Target, a RelE/ParE family toxin from a Methylobacterium type II toxin-antitoxin system: MQIFALPRFSKDAAKAGVDDAVLASAVARAESGLIDAHLGLCLIKQRVPRPGQGRSGGFRTILFHKRNERAVFLYMFPKNVRANVTTGELDALRDFAAILAGLTDEAFDRLARQQGWKVVPDEHADKDLSQ

Starting antibody Fv: VH: QVQLQESGPGLVKPSETLSLTCAVSGHRIGGLSDWGWIRQPPGRGLEWIGSIGDSGSTDTNPSLKSRATISVDTSKNQFSLKLNSVTAADTAVYYCAREFPFIESIYYWGQGTLVTVSS VL: DIQLTQSPSFLSASVGDRVTIICRASQGIRSYLAWYQQKPGKAPKLLIYAGSLLQSGVPSRFSGSGSGTEFTLTISSLQPEDFATYYCQQTYSTPYTFGQGTKVEIK

Structure prediction before any mutation:
């Protein structure tokens, strides 16, 4: 399972105190079928906790998720500010998801490298659970 | 899928203000994209004018910064360019564009509109 | 400001020819470079993004390479519809800038 975060997402996550282990856990839950919301085009919403708070608090993350293949963290926002992305945000996220879905593995890897996406270690090394 | 359409006067007198609007369809302004203006004088190359983010923050080419104002109206799903104190050098085809936020080298372009500055 | 210089500014070629256009940046821009095709009276059309990635719907005879300060657009076998002007654009830092263009004409 390959896990990436966009440069802007990584900056926001670091500022919020959300580390790689928390991000990897959010993907592991998605791999097991525990997805907070589906947004179409392989986009999902997952909660991540704030440091020093329980799972019910914290941030919403939006990621592109292809089971047993790849996850890319795209955007995050604090729960106490708003419940969902705006329509304009969702339009942009879906356009990007469409680009990602259309890439070959080689083109994806080249894009990730050339645009400096952060690799999030997959400490869970999750297996395919949906067989 | 995004469509952008420029509108405004095709002829502007010297020293007046050039005013253009870009109507956006297929997407909502107020997302993660920046919204920009580019121009191309007849038979010449392309010049980036500037852009505005959904928060209202702007970035403008220093060569035009004192004269150019870019604004957004999210309720109309439109953004605009005003260029003050125009001269014949401002005669160009003006394009509006969506600057894609996730891959910075991708632009979605409007059709372009010719603006002539003539006395 | 980052200057982009294209070479050649003009080239004359026949259908089937391999065409190479170079874009040089005045400083390193990593891979924040796009290639556009423009036909008279039309908006620029994106061909290559991120230095080397082919835009959806663009024929595979178009390819891009390079990073840092030198980038190349290649058309492996020129077709009649490829006669146009080509521009590079950097989006590494504002003001975003374009090359002066390369006009590809039929021989």

The site is mostly helical, running from target T87 to Q115, with nearby L6 and Y75 also involved. At the start, the heavy chain covers the part around F96, and the light chain reaches A107, L111 and Q114. Antibody residues are marked heavy or light and numbered sequentially along each chain. Every structure and binding outcome here is computed rather than measured. Each trial is compared with the template, the best design so far.

Q: Is the variant with heavy R98K and heavy F100S predicted to bind less well than the template?

A: No, about as well. Both positions lie in CDR-H3. Lysine keeps the positive charge and the salt bridge to target D95. Serine gives up the phenylalanine's contacts with target D95, F96 and I99, and the contacts do not explain why that costs so little. The template stays.

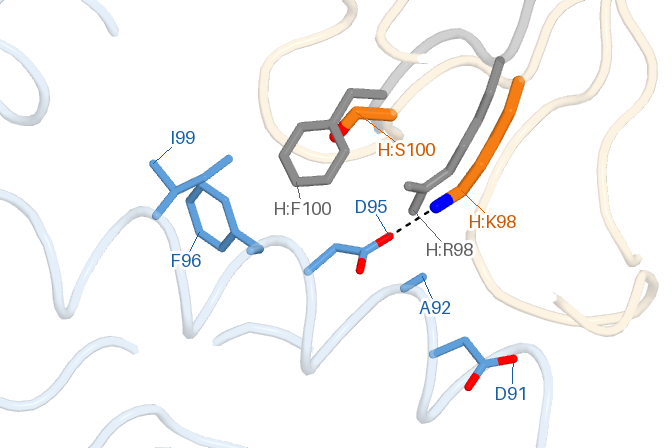
Heavy R98K and F100S near target D95, F96 and I99, with old side chains gray, new ones orange and target residues blue. Only one of the repeated predictions is pictured each time, with dashes for its possible hydrogen bonds; the text goes by what most predictions agree on, which may be fewer bonds.

Q: Which word fits the predicted binding of light S31N, stronger or weaker?

A: Neither; it is about equal. The CDR-L1 serine rests against target Q114. Asparagine keeps that contact, and its amide hydrogen-bonds to Q114 and Q115, while heavy I103 loses touch with target I99. The new bonds may merely replace bonds to water. The serine stays.

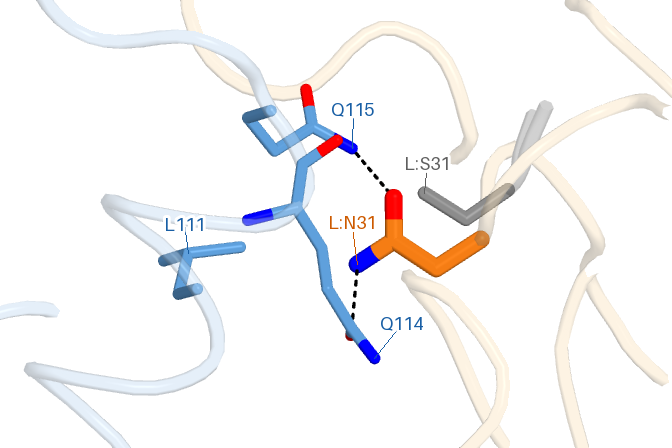
Light S31N beside target L111, Q114 and Q115.

Q: Does light L53I retain, exceed or fall short of the template's predicted binding?

A: It retains it. In CDR-L2, leucine lies against target A107 and L111, whereas isoleucine reaches only L111. A hydrophobic side chain of the same size seems to serve this nonpolar patch equally well. The template is unchanged.

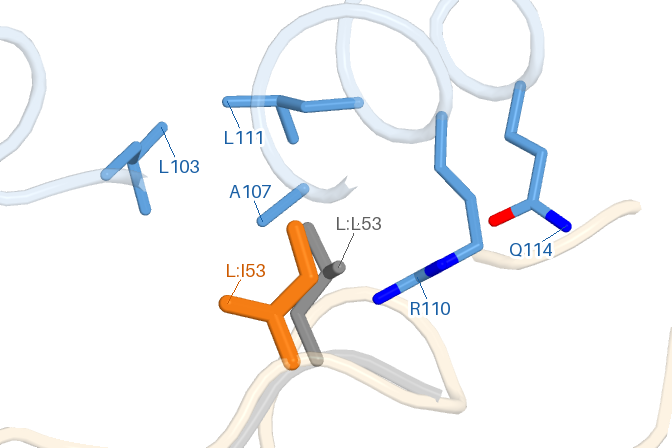
Light L53I with target L103, A107, R110, L111 and Q114.

Q: Would you expect heavy R28S with heavy I103Q to make a better or a worse binder?

A: Neither; the prediction stays comparable. In CDR-H1, serine only grazes target T87 and G88, losing the arginine's backbone hydrogen bond to D91. In CDR-H3, glutamine trades isoleucine's hydrophobic contacts with target F96, I99 and L111 for a hydrogen bond to Q115. Light Y32 also bonds to the Q115 backbone, while heavy D54 comes near the like-charged target E89. Gains and losses may cancel, and neither mutation is kept.

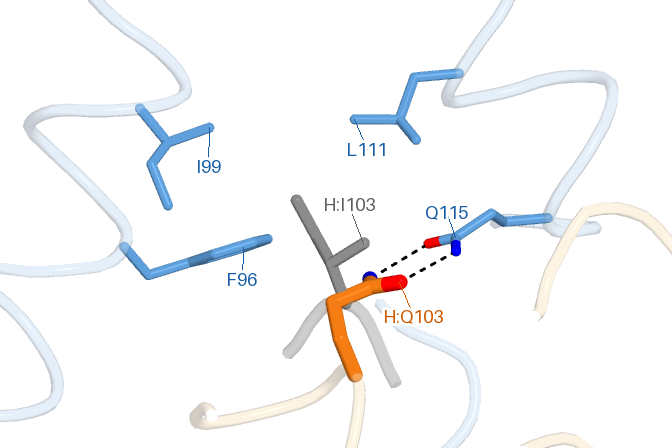
Heavy I103Q among target F96, I99, L111 and Q115.

Q: Does the variant with heavy L32F and light S52D bind less well than the template in the prediction?

A: No, it binds better. The CDR-H1 phenylalanine meets the same target residues as leucine did: Y75, E89 and L93. In CDR-L2, serine hardly reaches target R110 and Q114, but aspartate hydrogen-bonds to Q114 and puts a negative charge near the arginine. That is a plausible source of the gain, though this trial cannot separate the mutations. Both enter the template.

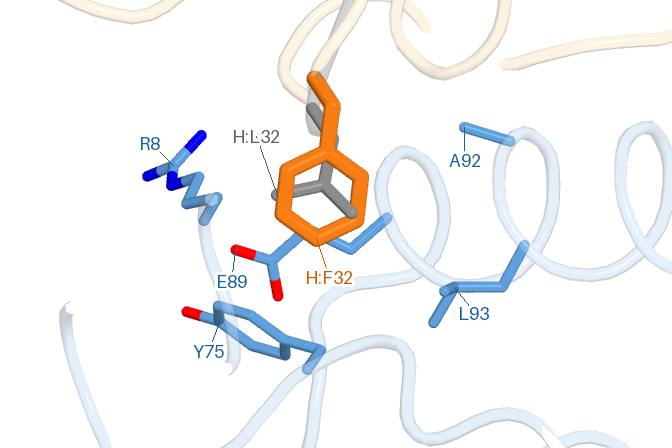
Heavy L32F with target R8, Y75, E89, A92 and L93.

Q: Is predicted binding stronger or weaker with heavy R28S and heavy E104P?

A: Neither; it is about equal. This time serine keeps both the contact with target T87 and the backbone hydrogen bond to D91, a bond that needs no particular side chain. Heavy position 104, in CDR-H3, just brushes target Q115 as either glutamate or proline. The template stands.

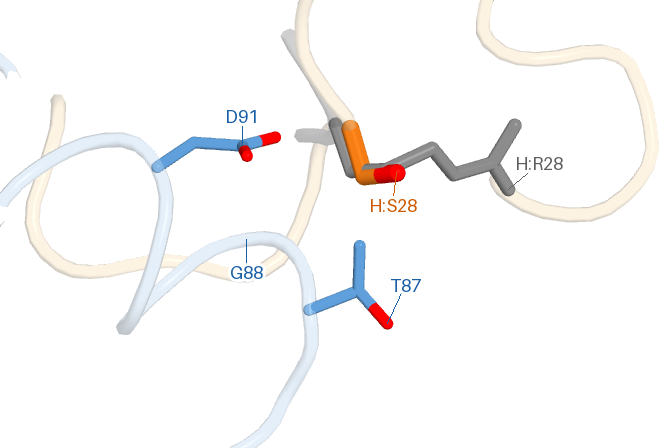
Heavy R28S beside target T87, G88 and D91.

Q: Is heavy I103M predicted to retain, exceed or fall short of the template's binding?

A: It falls short. Methionine still touches target F96 and L111 but misses I99, and target A92 passes from heavy F102 to heavy F32 and P101. The flexible chain may fit less snugly than branched isoleucine. However, glutamine was tolerated here in a paired change and also missed I99, so the contacts do not settle the cause. Isoleucine stays.

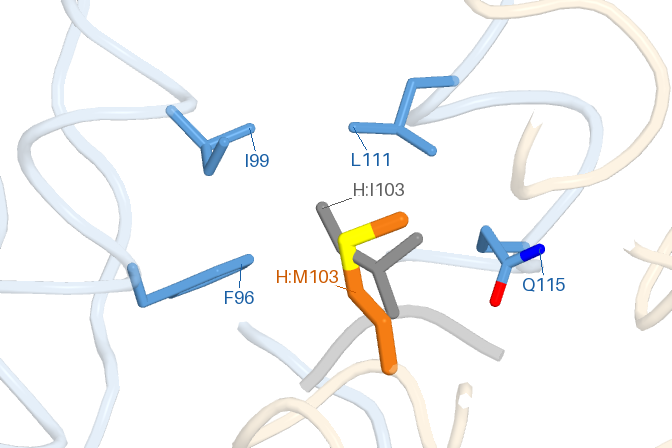
Heavy I103M near target F96, I99, L111 and Q115.

Q: Would heavy P101I give a better or a worse predicted binder?

A: Neither; it stays comparable. The CDR-H3 proline skims target A92, and isoleucine makes no lasting contact. Around it, heavy G30 gains a backbone hydrogen bond with target E89, while heavy I103 leaves target F96 and I99. The loop apparently can rearrange without much net effect. Proline is kept.

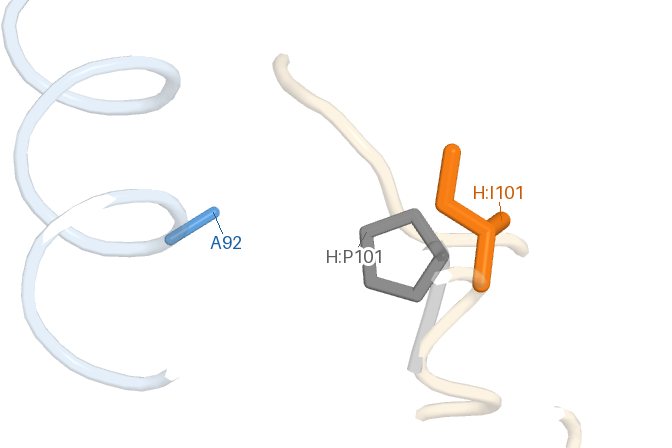
Heavy P101I next to target A92.

Q: Is heavy F100L expected to bind less well than the template?

A: Yes, less well. Leucine still meets target D95 and I99 but loses the phenylalanine's contact with F96, and heavy F102 slips off target A92. Losing an aromatic pairing is a tempting explanation, yet serine lost more at this position without a penalty, alongside heavy R98K on the earlier template. The cause remains uncertain, and phenylalanine stays.

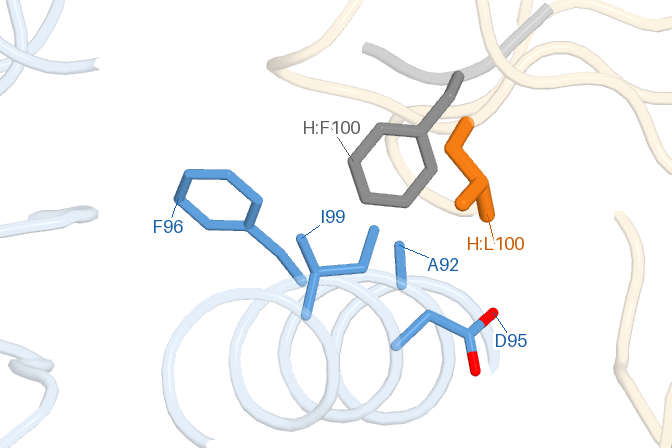
Heavy F100L with target A92, D95, F96 and I99.

Q: Which describes the modelled binding of heavy F32K, stronger or weaker?

A: Weaker. Phenylalanine sits against target Y75, E89 and L93. Lysine keeps only Y75 and brings its positive charge close to target R8, while heavy R28 lets go of target T87 and D91. Charge repulsion and lost hydrophobic contact probably outweigh the new contacts that the light chain makes with target I99, L103 and Q115. The mutation is dropped.

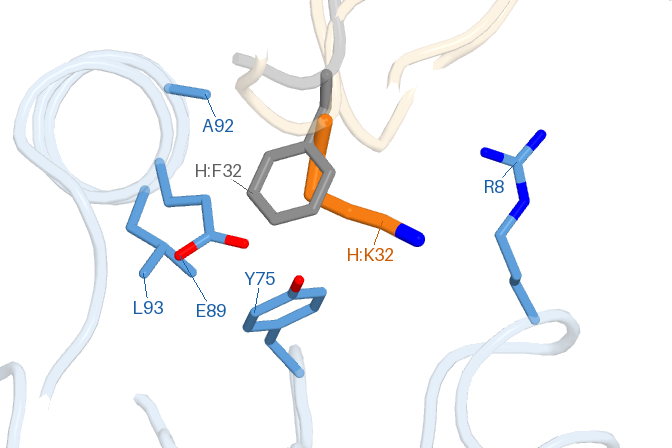
Heavy F32K among target R8, Y75, E89, A92 and L93.

Q: Does heavy F32L with light R30L retain, exceed or fall short of the template's computed binding?

A: It exceeds it. The restored heavy leucine touches target Y75, E89 and L93, plus A92. Light position 30, in CDR-L1, stays at the fringe near target Q114, but its neighbor light S31 gains hydrogen bonds to the Q114 backbone. Heavy R28 loses its hold on target T87 and D91. Removing the light arginine may let the loop settle closer, although neither mutation is tested alone. Both are carried forward, so the template's earlier gain does not appear to depend on keeping heavy F32.

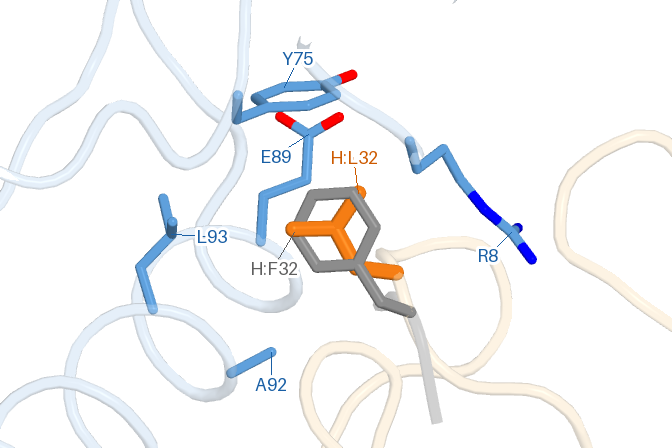
Heavy F32L with target R8, Y75, E89, A92 and L93.

Q: Would you expect a better or a worse binder from heavy F102Y with heavy I103L?

A: Neither; it is predicted to be comparable. The CDR-H3 phenylalanine nestles among target L6, A92, L93 and F96. Tyrosine keeps L6 and F96 and exchanges the others for L74, whose backbone it hydrogen-bonds, probably through the added hydroxyl. Leucine touches target F96 just as isoleucine does. These look like even trades, and the template stays.

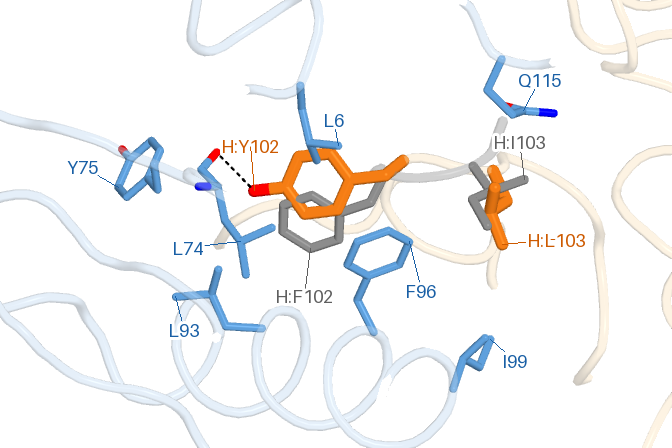
Heavy F102Y and I103L near target L6, L74, L93 and F96.

Q: Is the variant with light D52Q and light L53A predicted to bind less well than the template?

A: Yes, far less well. In this template, light D52 forms a salt bridge with target R110, and light L53 leans on target L103 and L111. Glutamine still hydrogen-bonds to R110 but has no charge, and alanine is too short for steady contact. CDR-L2 thus loses a charge pair and a hydrophobic anchor together, and either could account for much of the drop. Neither mutation is kept.

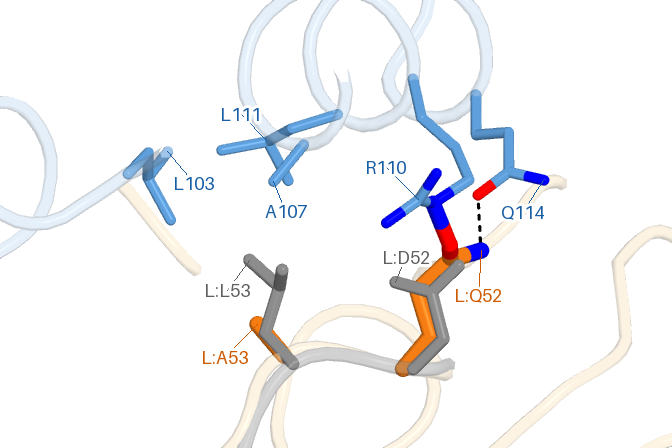
Light D52Q and L53A facing target L103, R110 and L111.

Q: With light Y32S and light L53F, is predicted binding stronger or weaker?

A: Weaker. The CDR-L1 tyrosine lies against target Q115 and hydrogen-bonds to it, including its backbone. Serine loses all of this, and light S31 loses its bonds to the target Q114 backbone. Phenylalanine keeps target L103 and L111 and adds A107 and R110, and heavy D54 gains a salt bridge with target R8. The loosened CDR-L1 is the likelier cause, though the larger ring is not cleared. The template stands.

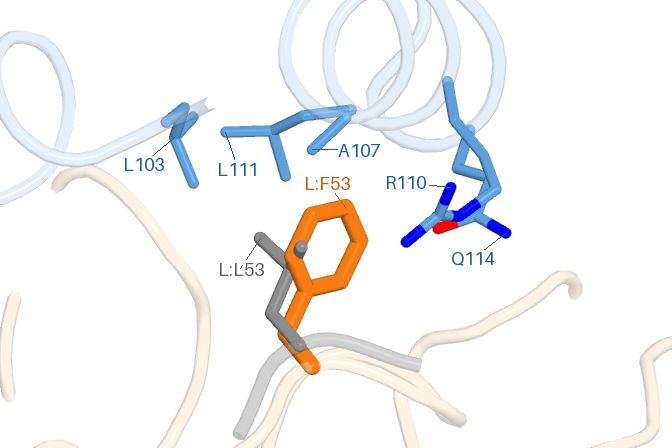
Light L53F with target L103, A107, R110, L111 and Q114.

Q: Is light Y49F expected to retain, exceed or fall short of the template's binding?

A: It retains it. This framework residue touches target I99 with or without its hydroxyl, which suggests that the ring supplies the contact. Heavy H27 drifts off target G88 at no evident cost. Tyrosine stays.

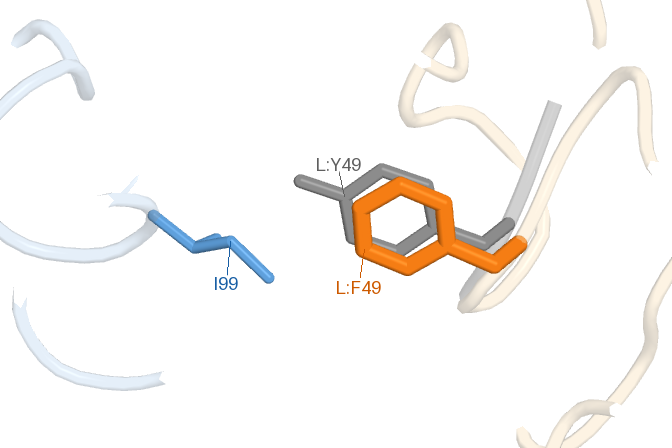
Light Y49F beside target I99.

Q: Would heavy R28H with light S31Y make a better or a worse binder in the prediction?

A: A far worse one. Histidine touches target T87 and hydrogen-bonds to D91, where the template's arginine has no steady contact. But tyrosine merely rests on target Q114, losing the serine's hydrogen bonds to Q114 and Q115, and light Y32 loses part of its hold on Q115. The bulky ring probably keeps CDR-L1 from approaching closely, though the pairing leaves that unproven. Both mutations are dropped.

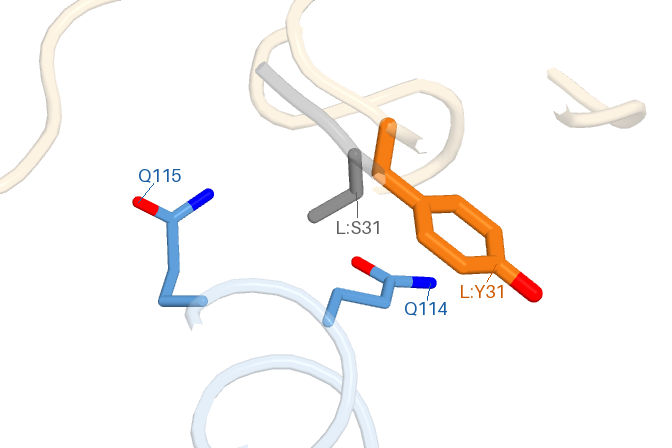
Light S31Y next to target Q114 and Q115.

Q: Is heavy Y107D predicted to bind less well than the template?

A: No, it binds better. Neither tyrosine nor aspartate makes steady target contact from this CDR-H3 position. Elsewhere, heavy R28 regains target T87 and its backbone bond to D91, target A92 shifts from heavy F102 to heavy P101, and heavy L32 leaves target E89. The effect is presumably indirect, perhaps through loop shape or overall charge, and the contacts do not establish which. The mutation joins the template.

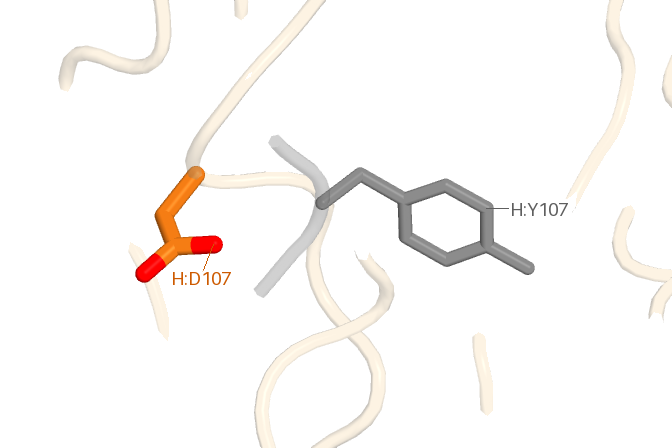
Heavy Y107D, with no target residue close enough to be drawn.

The best design overall carries heavy Y107D, light R30L and light S52D. It is predicted to bind far better than the start, with a confidently modelled interface.

Final Fv: VH: QVQLQESGPGLVKPSETLSLTCAVSGHRIGGLSDWGWIRQPPGRGLEWIGSIGDSGSTDTNPSLKSRATISVDTSKNQFSLKLNSVTAADTAVYYCAREFPFIESIDYWGQGTLVTVSS VL: DIQLTQSPSFLSASVGDRVTIICRASQGILSYLAWYQQKPGKAPKLLIYAGDLLQSGVPSRFSGSGSGTEFTLTISSLQPEDFATYYCQQTYSTPYTFGQGTKVEIK

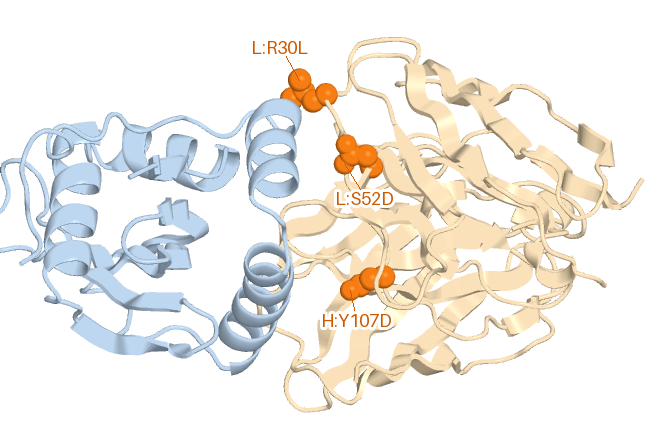
The final complex, with the target pale blue, the binder pale orange and side chains that differ from the start as orange spheres.

On the heavy side, the predictions favor hydrophobic cover for target L6, Y75, L93, F96 and I99. That means leucine or phenylalanine at heavy 32, an aromatic ring at heavy 102, and phenylalanine over leucine at heavy 100. A positive side chain at heavy 98 pairs with target D95, while heavy 28 and 101 tolerate change. Aspartate is favored at heavy 107, away from direct contact.

On the light side, they favor a negative charge at light 52 facing target R110 and a leucine-sized hydrophobic residue at light 53 against target L103 and L111. A small polar residue at light 31 and tyrosine at light 32 hydrogen-bond to target Q114 and Q115, with leucine alongside at light 30. These light-chain preferences rest largely on paired mutations.

The predictions disfavor lysine at heavy 32, near target R8, and methionine at heavy 103. With less certainty about the individual residue, they also disfavor bulk at light 31, shrinking light 32, and removing the charge at light 52 together with the hydrophobic side chain at light 53.